Mutating a minibinder against Immunity protein 63 domain-containing protein

The target was Immunity protein 63 domain-containing protein, taken as this sequence: MIVPGRPLDAKSSELQAEINRVAAQLGIRPMTVGLLTNDGLNVYVDDAGLYHFTFYERGQLGFDRAGSLDDALYWYFEDRVADDAAAWSDRKQRFQYEYDELSRFNPEWAKRRVRELAANFRRRRPDEPNPEGISLLPDIGEPL

The starting binder had this sequence: QSLEEKFDKILFKLYKKLKKKAKLKEPKFIELFREFRFLFRLYNENGYSKEIYESFEEIMKEYEQ

In silico complex, binder last:
């Protein structure tokens, strides 16, 4: 856990630099690297060298995604693009917007996002051969 | 027009309204917009559900305070 007001260690400094780069491409103010458990989104690297993207709601953990540096940057970029997708009037258009934006920056992230959404739709509706959400996703050239 | 499509439009309009109000920097609307952004994200990913509708109602109760 990084304590505010202290110099960042090397991994945390590298993560901050990469977050700043992604934020610059999105035209937004970057997140500050660190963990605050009282509310909101966090991006940080733990003592074991694992990178986290977390959400806390009133002190309670909402989610914790852990992985590589590439994973953390993907989660940050995707979260920001998904927020901007709210400008589009329906879910199909929002998914297409997300895919298009991710594709311009990192095509592998764009495909990853669609695969993750499809897997989630099937997991939430395991008894349906064609979950409703699948038809809303962009075509990525492979079965979903 | 299905109930799910009507709900989508309701959430879309509320998102835009709360975002505009949060820009006025009142702490109540900044907090409400943060909560609603998370709900809207869950809705976009998962679609309509009773749990999402109940969360929407709780946000509306806070809005009315």
């Amino acid at each position: 856990m990084i304590v505010p007001g202290r110099p960042l260690d090397a991994k945390s400094s590298e993560l901050q630099a990469e977050i700043n780069r992604v934020a610059a491409q999105l035209g937004i103010r970057p997140m500050t690297v660190g963990l605050l458990t009282n509310d909101g989104l966090n991006v940080y690297v733990d003592d074991a060298g694992l990178y986290h993207f977390t959400f806390y709601e009133r002190g309670q953990l909402g989610f914790d995604r852990a992985g590589s540096l590439d994973d953390a940057l993907y989660w940050y970029f995707e979260d920001r693009v998904a927020d901007d997708a709210a400008a589009w009037s329906d879910r199909k258009q929002r998914f297409q917007y997300e895919y298009d934006e991710l594709s311009r920056f990192n095509p592998e992230w764009a495909k990853r996002r669609v695969r993750e959404l499809a897997a989630n739709f099937r997991r939430r509706r395991p008894d349906e051969p064609n979950p409703e959400g699948i038809s809303l996703l962009p075509d990525i050239g492979e079965p979903l | 027009q299905s109930l799910e499509e009507k709900f989508d439009k309701i959430l879309f309009k509320l998102y835009k309204k709360l975002k505009k109000k949060a820009k006025l920097k009142e702490p109540k609307f900044i907090e409400l917009f943060r909560e609603f952004r998370f709900l809207f994200r869950l809705y976009n990913e998962n679609g309509y559900s009773k749990e999402i509708y109940e969360s929407f109602e709780e946000i509306m109760k806070e809005y009315e305070q």

All structures and effects on binding were computed from modelled interfaces, and none was measured.

The first mutant combined E31D and N46D in the binder's second helix, and binding was expected to decrease relative to the starting design. E31 had formed a salt bridge with target R58, which the shorter aspartate hardly reached. D46 kept the hydrogen bond to target N120 and the packing against target R124, and added a salt bridge to that arginine. Binder N44 also settled against target R94. The cost could not be assigned to either mutation, and the starting sequence remained the working design.

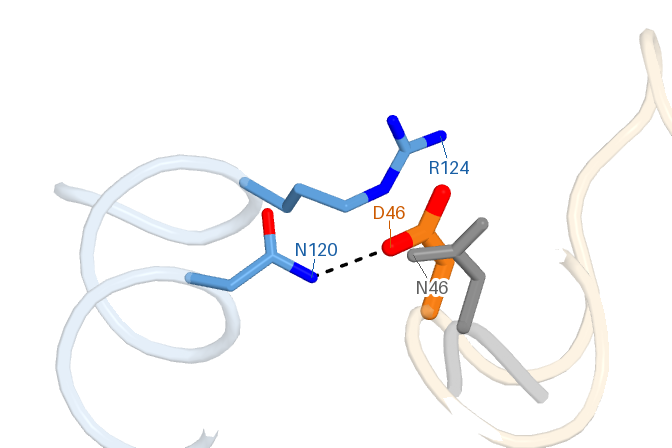
N46D beside target N120 and R124, with the old side chain in gray, the new one in orange and the target's residues in blue. Here and below, any dashes link polar atoms that lie close in one sampled model; some don't hold up in repeat predictions, and the text doesn't count them.

With R37K and M60F, the predicted interface was better than that of the working design. Binder R37, in the second helix, had paired with target D83 but sat near the like charge of target R80. Lysine only brushed D83 and avoided R80, so relief of repulsion may have helped. Binder Y15 also gained packing against target A87. Position 60, in the third helix, had no lasting target contact with either side chain, although an indirect contribution remained possible. Both mutations were carried forward.

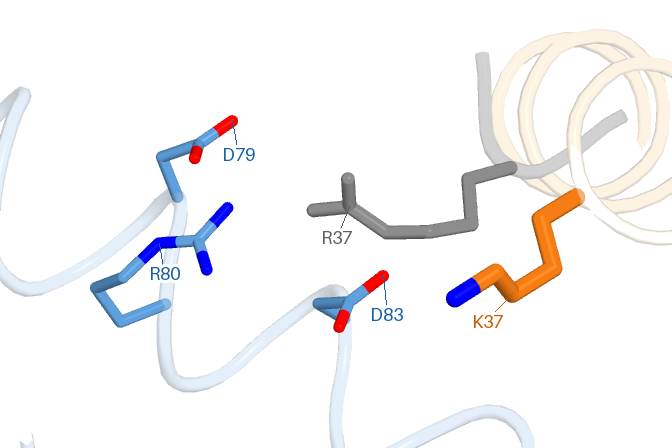
R37K with target D79, R80 and D83.

The E31V mutant was modelled to bind about as well as the working design. Valine gave up the salt bridge to target R58 and put no stable contact in its place, suggesting that this charge pair contributed little. The glutamate was retained.

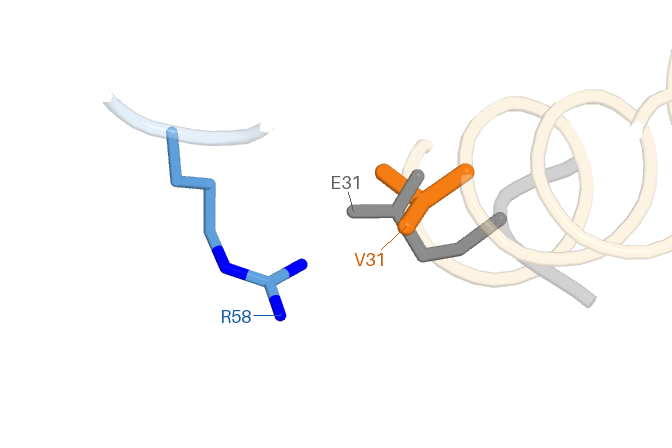
E31V beside target R58.

Taken alone, Y48P was predicted to bind less tightly than the working design. In the loop after the binder's second helix, tyrosine had grazed target R125, while proline made glancing contact with target R91, R125 and E132. Binder N44 gained packing against target R94. These contacts did not explain the decline, though proline's rigid backbone may have suited the loop poorly in this sequence. The mutation was set aside.

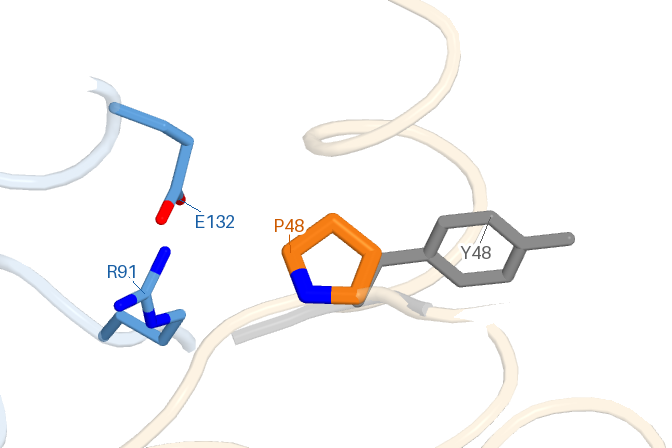
Y48P with target R91 and E132.

For Y43R with N46R, the computed verdict was a severely impaired binder. Near the end of the second helix, Y43 had rested against target R91, and N46 had engaged target N120 and R124. The mutant could not be placed reliably on the target. Putting two positive side chains opposite arginines plausibly caused repulsion, but their separate effects were unknown. Neither was kept.

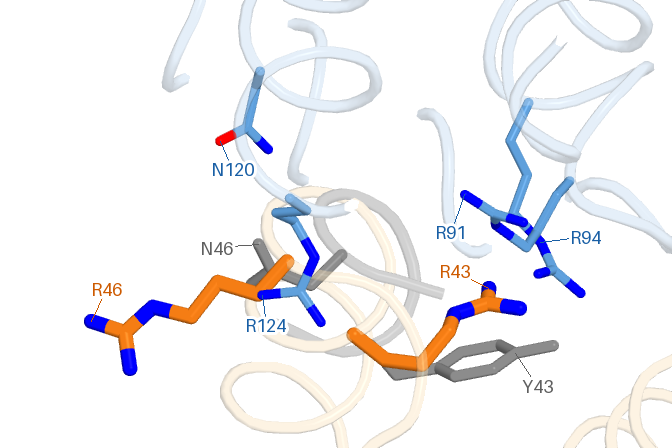
Y43R and N46R laid onto the earlier design's pose, with target R91, R94, N120 and R124.

Once N46V was introduced, binding was expected to stay roughly level with the working design. Valine lost the hydrogen bond to target N120, but still lay against target R124 and made a backbone hydrogen bond to it. The position apparently did not require a polar side chain. The working design was unchanged.

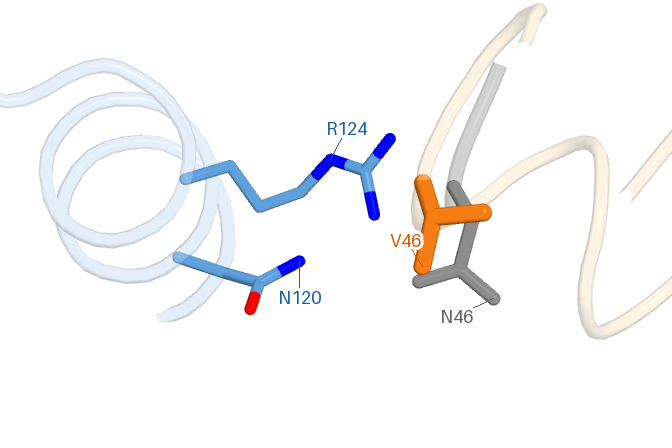
N46V with target N120 and R124.

The predicted interface for E26K with R41K was about equal to that of the working design. Binder position 26, in a loop, held no regular contact with the target before or after. In the second helix, R41 had formed a salt bridge with target D79. Lysine paired with target E78 instead and leaned on target A82, while approaching the positive target R113. One charge pair seemed to substitute for another, and neither mutation was adopted.

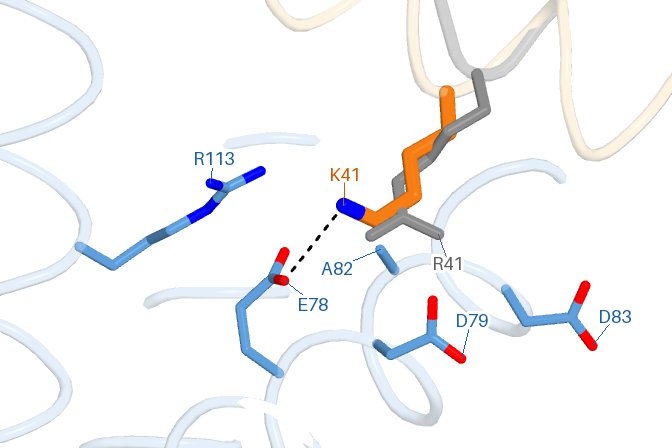
R41K among target E78, D79, A82, D83 and R113.

The mutant carrying D8I and F12L was modelled to bind far worse. In the binder's first helix, D8 had contacted target D90 and formed a salt bridge with target R94, while F12 had covered target A87, W88 and S89. No dependable bound arrangement emerged for the mutant. Isoleucine cannot pair with a charge, and leucine offers less surface than an aromatic ring, so either loss could have mattered. Both mutations were discarded.

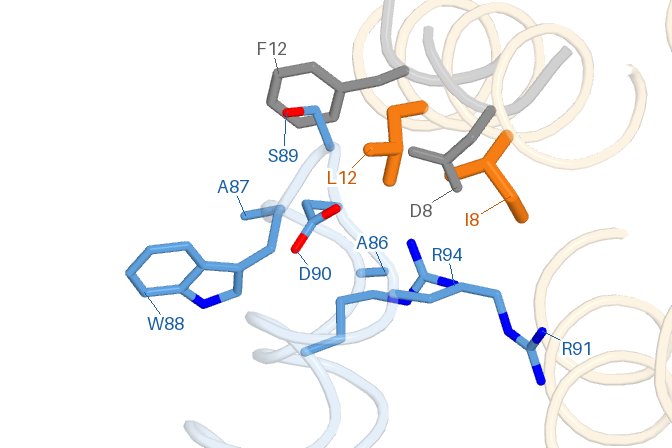
D8I and F12L with target A87, W88, S89, D90, R94 and their neighbours.

On its own, E45N was predicted to bind more tightly than the working design. Binder E45, late in the second helix, had formed a salt bridge with target R113 at the price of lying near the negative target E78. Asparagine held R113 through a hydrogen bond, packed against target L117 and made a backbone hydrogen bond to target N120. A neutral polar group probably suited this patch of mixed charge because it could engage the base without repelling the acid. E45N joined the working design.

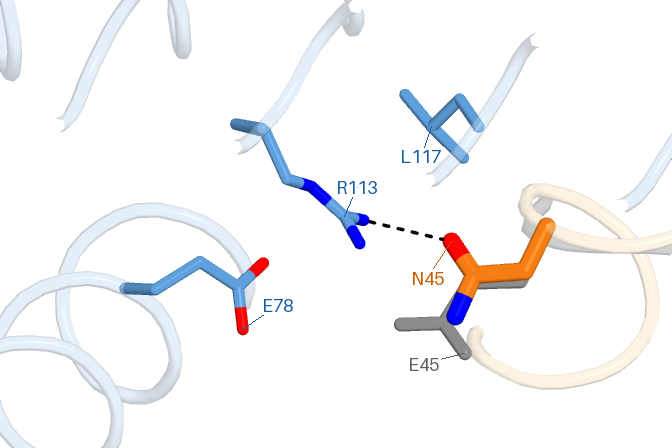
E45N with target E78, R113 and L117.

For F12M with K37E, the prediction was a greatly impaired binder. Where F12 had packed across target A87, W88 and S89, methionine only skimmed the surface. Binder K37, which formed a salt bridge with target D83 in the current working design, became an acid facing an acid. Binder Y15 and R41 also lost packing, although binder E4 gained a salt bridge to target R125. Poorer packing and charge repulsion were both plausible causes, and neither mutation was kept.

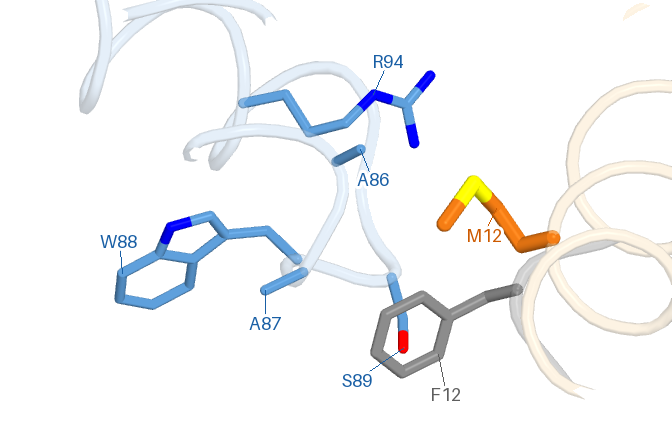
F12M with target A86, A87, W88, S89 and R94.

When F38K was combined with Y48P, binding was expected to decrease relative to the working design. Binder position 38, in the second helix, traded aromatic packing against target F55 for a salt bridge with target E57. P48 again touched target R91, R125 and E132 only lightly. Binder D8 and N44 gained contacts, while binder Y15 lost its packing against target A87. Since Y48P alone had also been unfavorable, the decline could not be pinned on the lysine. The pair was set aside.

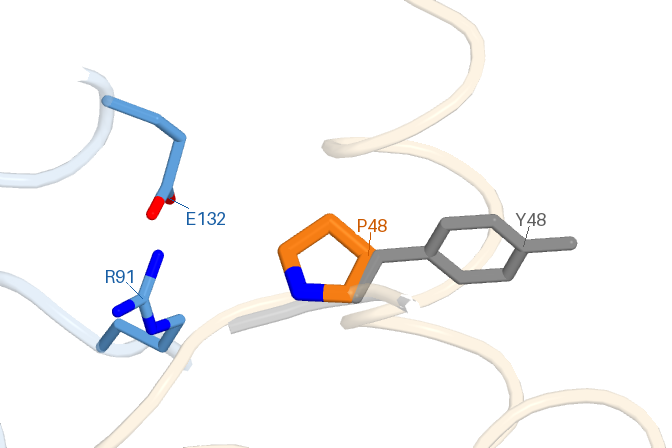
Y48P beside target R91 and E132.

For K16Q, F38K, N46Y and Y48P together, the predicted interface was better than that of the working design. Position 16, in the first helix, made no lasting target contact either way, and K38 again paired with target E57. Y46 packed against target N120, replacing the asparagine's contacts with target N120 and R124. P48 now rested on target E132, and binder G47 gained a backbone hydrogen bond to target R124. Elsewhere, binder D8 gained a hydrogen bond to the backbone of target R91 and binder E4 escaped the like charge of target E132, while binder N44 and N45 each lost a contact.

This mutant differed from the preceding one only by K16Q and N46Y, so one or both of those turned the result around. The tyrosine, lying close to the loop, may have helped it settle, but it was not tested separately. All four mutations were carried forward.

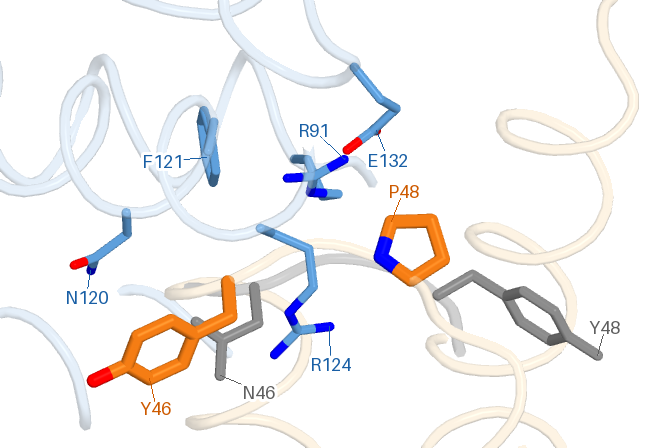
N46Y and Y48P with target R91, N120, F121, R124 and E132.

The R34K mutant was modelled to bind much as the working design did. In the second helix, R34 had formed salt bridges with target D39 and E57 while sitting near the positive target R58. Lysine maintained none of these contacts, so the lost attraction and lost repulsion may have roughly cancelled. The arginine stayed.

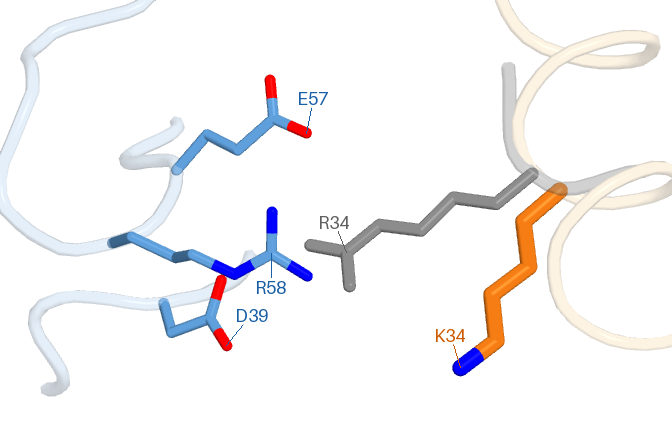
R34K with target D39, E57 and R58.

Taken together, L42A and S49T were predicted to loosen binding. Binder position 42, in the second helix, had no persistent target contact with either residue. In the loop, S49 had hydrogen-bonded to target R124, whereas threonine only lay against it, and binder G47 lost its bond to the same arginine. Binder R34 also lost its salt bridge to target D39, though binder D8, N44 and N45 gained contacts. Disturbed loop bonding or poorer packing within the binder could have been responsible. Both mutations were dropped.

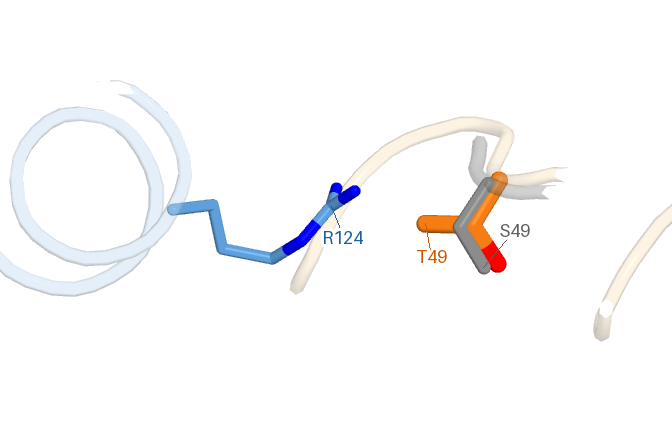
S49T beside target R124.

For Y15I, K38N, N44M and Y46K, the computed verdict was a much weaker binder. The original residues had contacted target A86, E57, R94 and N120, respectively, and the mutant had no trustworthy placement on the target. It removed two aromatic rings, a salt-bridging charge and a hydrogen-bonding amide at once, so no single cause could be identified. None of the four was kept.

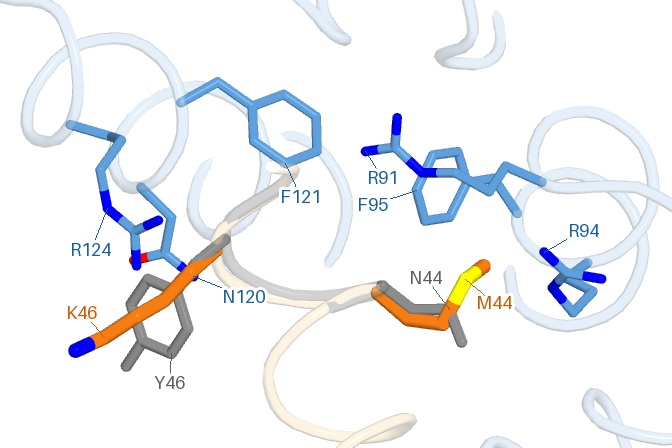
N44M and Y46K laid onto the earlier design's pose, with target R91, R94, F95, N120, F121 and R124.

With E64L, binding was expected to fall below that of the working design. Neither side chain at this third-helix position held a contact with the target. Elsewhere, binder D8 and N44 lost hydrogen bonds to target R91 and R94, respectively, while binder E4 paired with target R91 but approached the negative target E132. The contacts did not reveal how a mutation outside the interface caused these shifts. E64 was retained.

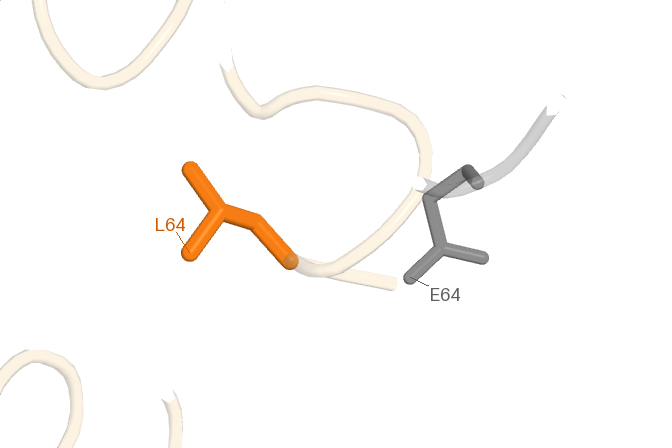
E64L with the old binder laid onto the new pose and no target residue near enough to draw.

The predicted interface for Y15V with F40V was far worse than that of the working design. Binder position 15 shifted its packing from target A86 to A87. In the second helix, V40 still touched target A86 and R94, as phenylalanine had. Binder F12 lost its hold on target A87 and W88, and binder E31 its salt bridge, although binder K37 gained contacts. The small valines probably could not fill the space left by the rings, and valine also tends to destabilize helices. Neither mutation was adopted.

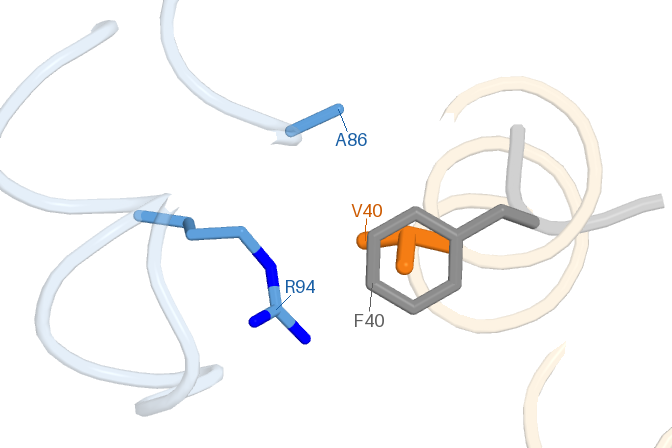
F40V with target A86 and R94.

The mutant pairing F12L with N44L was modelled to bind far more weakly. Binder F12 had lain across target A87, W88 and S89, and binder N44 had both packed against and hydrogen-bonded to target R94. With the leucines, the bound arrangement was too uncertain to interpret. Leucine supplies neither a flat ring nor a polar amide, and either absence might have mattered. The working design stood.

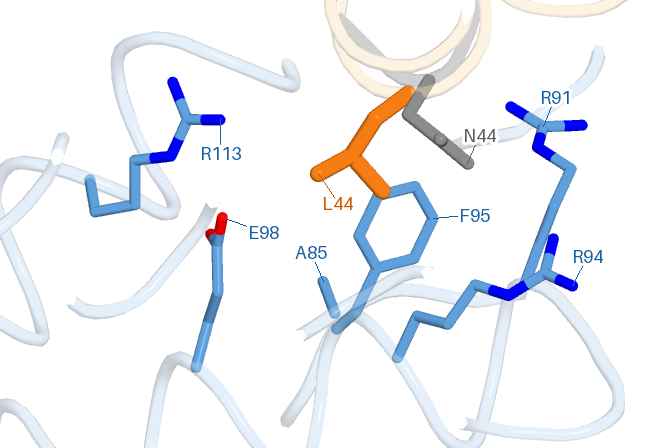
N44L among target A85, R91, R94, F95, E98 and R113.

Taken as a pair, K17I and Y43F were predicted to tighten binding. Binder position 17, in the first helix, had no stable target contact before or after. F43 rested against target R91 as tyrosine had, suggesting that the hydroxyl was dispensable. Binder Q16 gained a hydrogen bond to the backbone of target A86, binder N44 recovered its backbone hydrogen bond to target R91, and binder N45 again packed against target L117. A subtle reseating may have helped, though neither mutation could be credited alone. Both were carried forward.

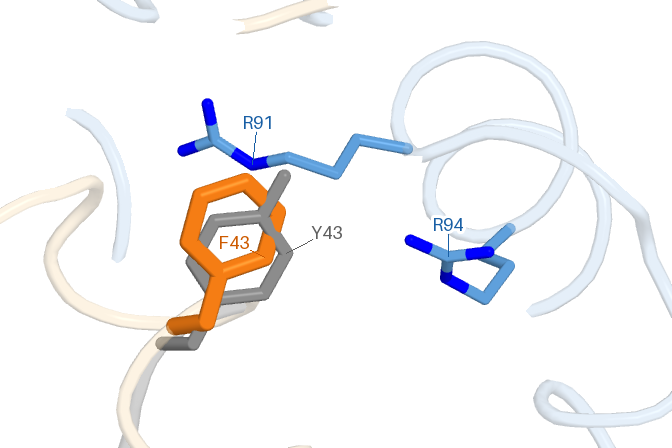
Y43F with target R91 and R94.

The best design overall carried K16Q, K17I, R37K, F38K, Y43F, E45N, N46Y, Y48P and M60F. It was predicted to bind far better than the starting design, and its interface was modelled with confidence.

Its sequence was: QSLEEKFDKILFKLYQILKKKAKLKEPKFIELFREFKKLFRLFNNYGPSKEIYESFEEIFKEYEQ

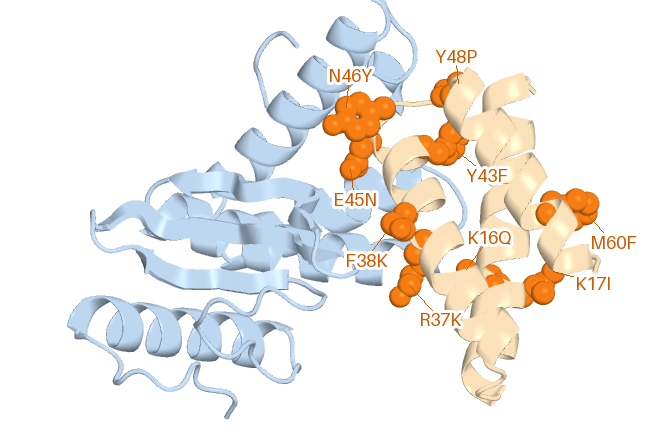
The whole final complex, with the target in pale blue, the binder in pale orange and the side chains that differ from the start as orange spheres.

The predictions favored aromatic side chains at binder positions 12, 15 and 40, covering the target stretch from A86 to S89, and a ring at binder position 43 against target R91. They also favored keeping the acid of binder D8 and the amide of binder N44, both directed at target R94. Every large predicted loss altered at least one of these features, although always alongside another mutation.

Along the binder's second helix, the favored design had positive residues at position 38, facing target E57, and position 41, facing target D79 and D83. Neutral asparagine at binder position 45, near target E78 and R113, was the only gain isolated to one mutation. Binder Y46, G47 and P48 met target N120, R124 and E132, but the proline was favored only in company with the mutations at positions 16, 38 and 46. The salt bridges from binder positions 31 and 34 each appeared dispensable.

The predictions argued against replacing the central aromatic rings with aliphatic side chains, making binder positions 8 or 44 hydrophobic, placing an acid opposite target D83, or putting positive charges at binder positions 43 and 46, beside the target's arginines.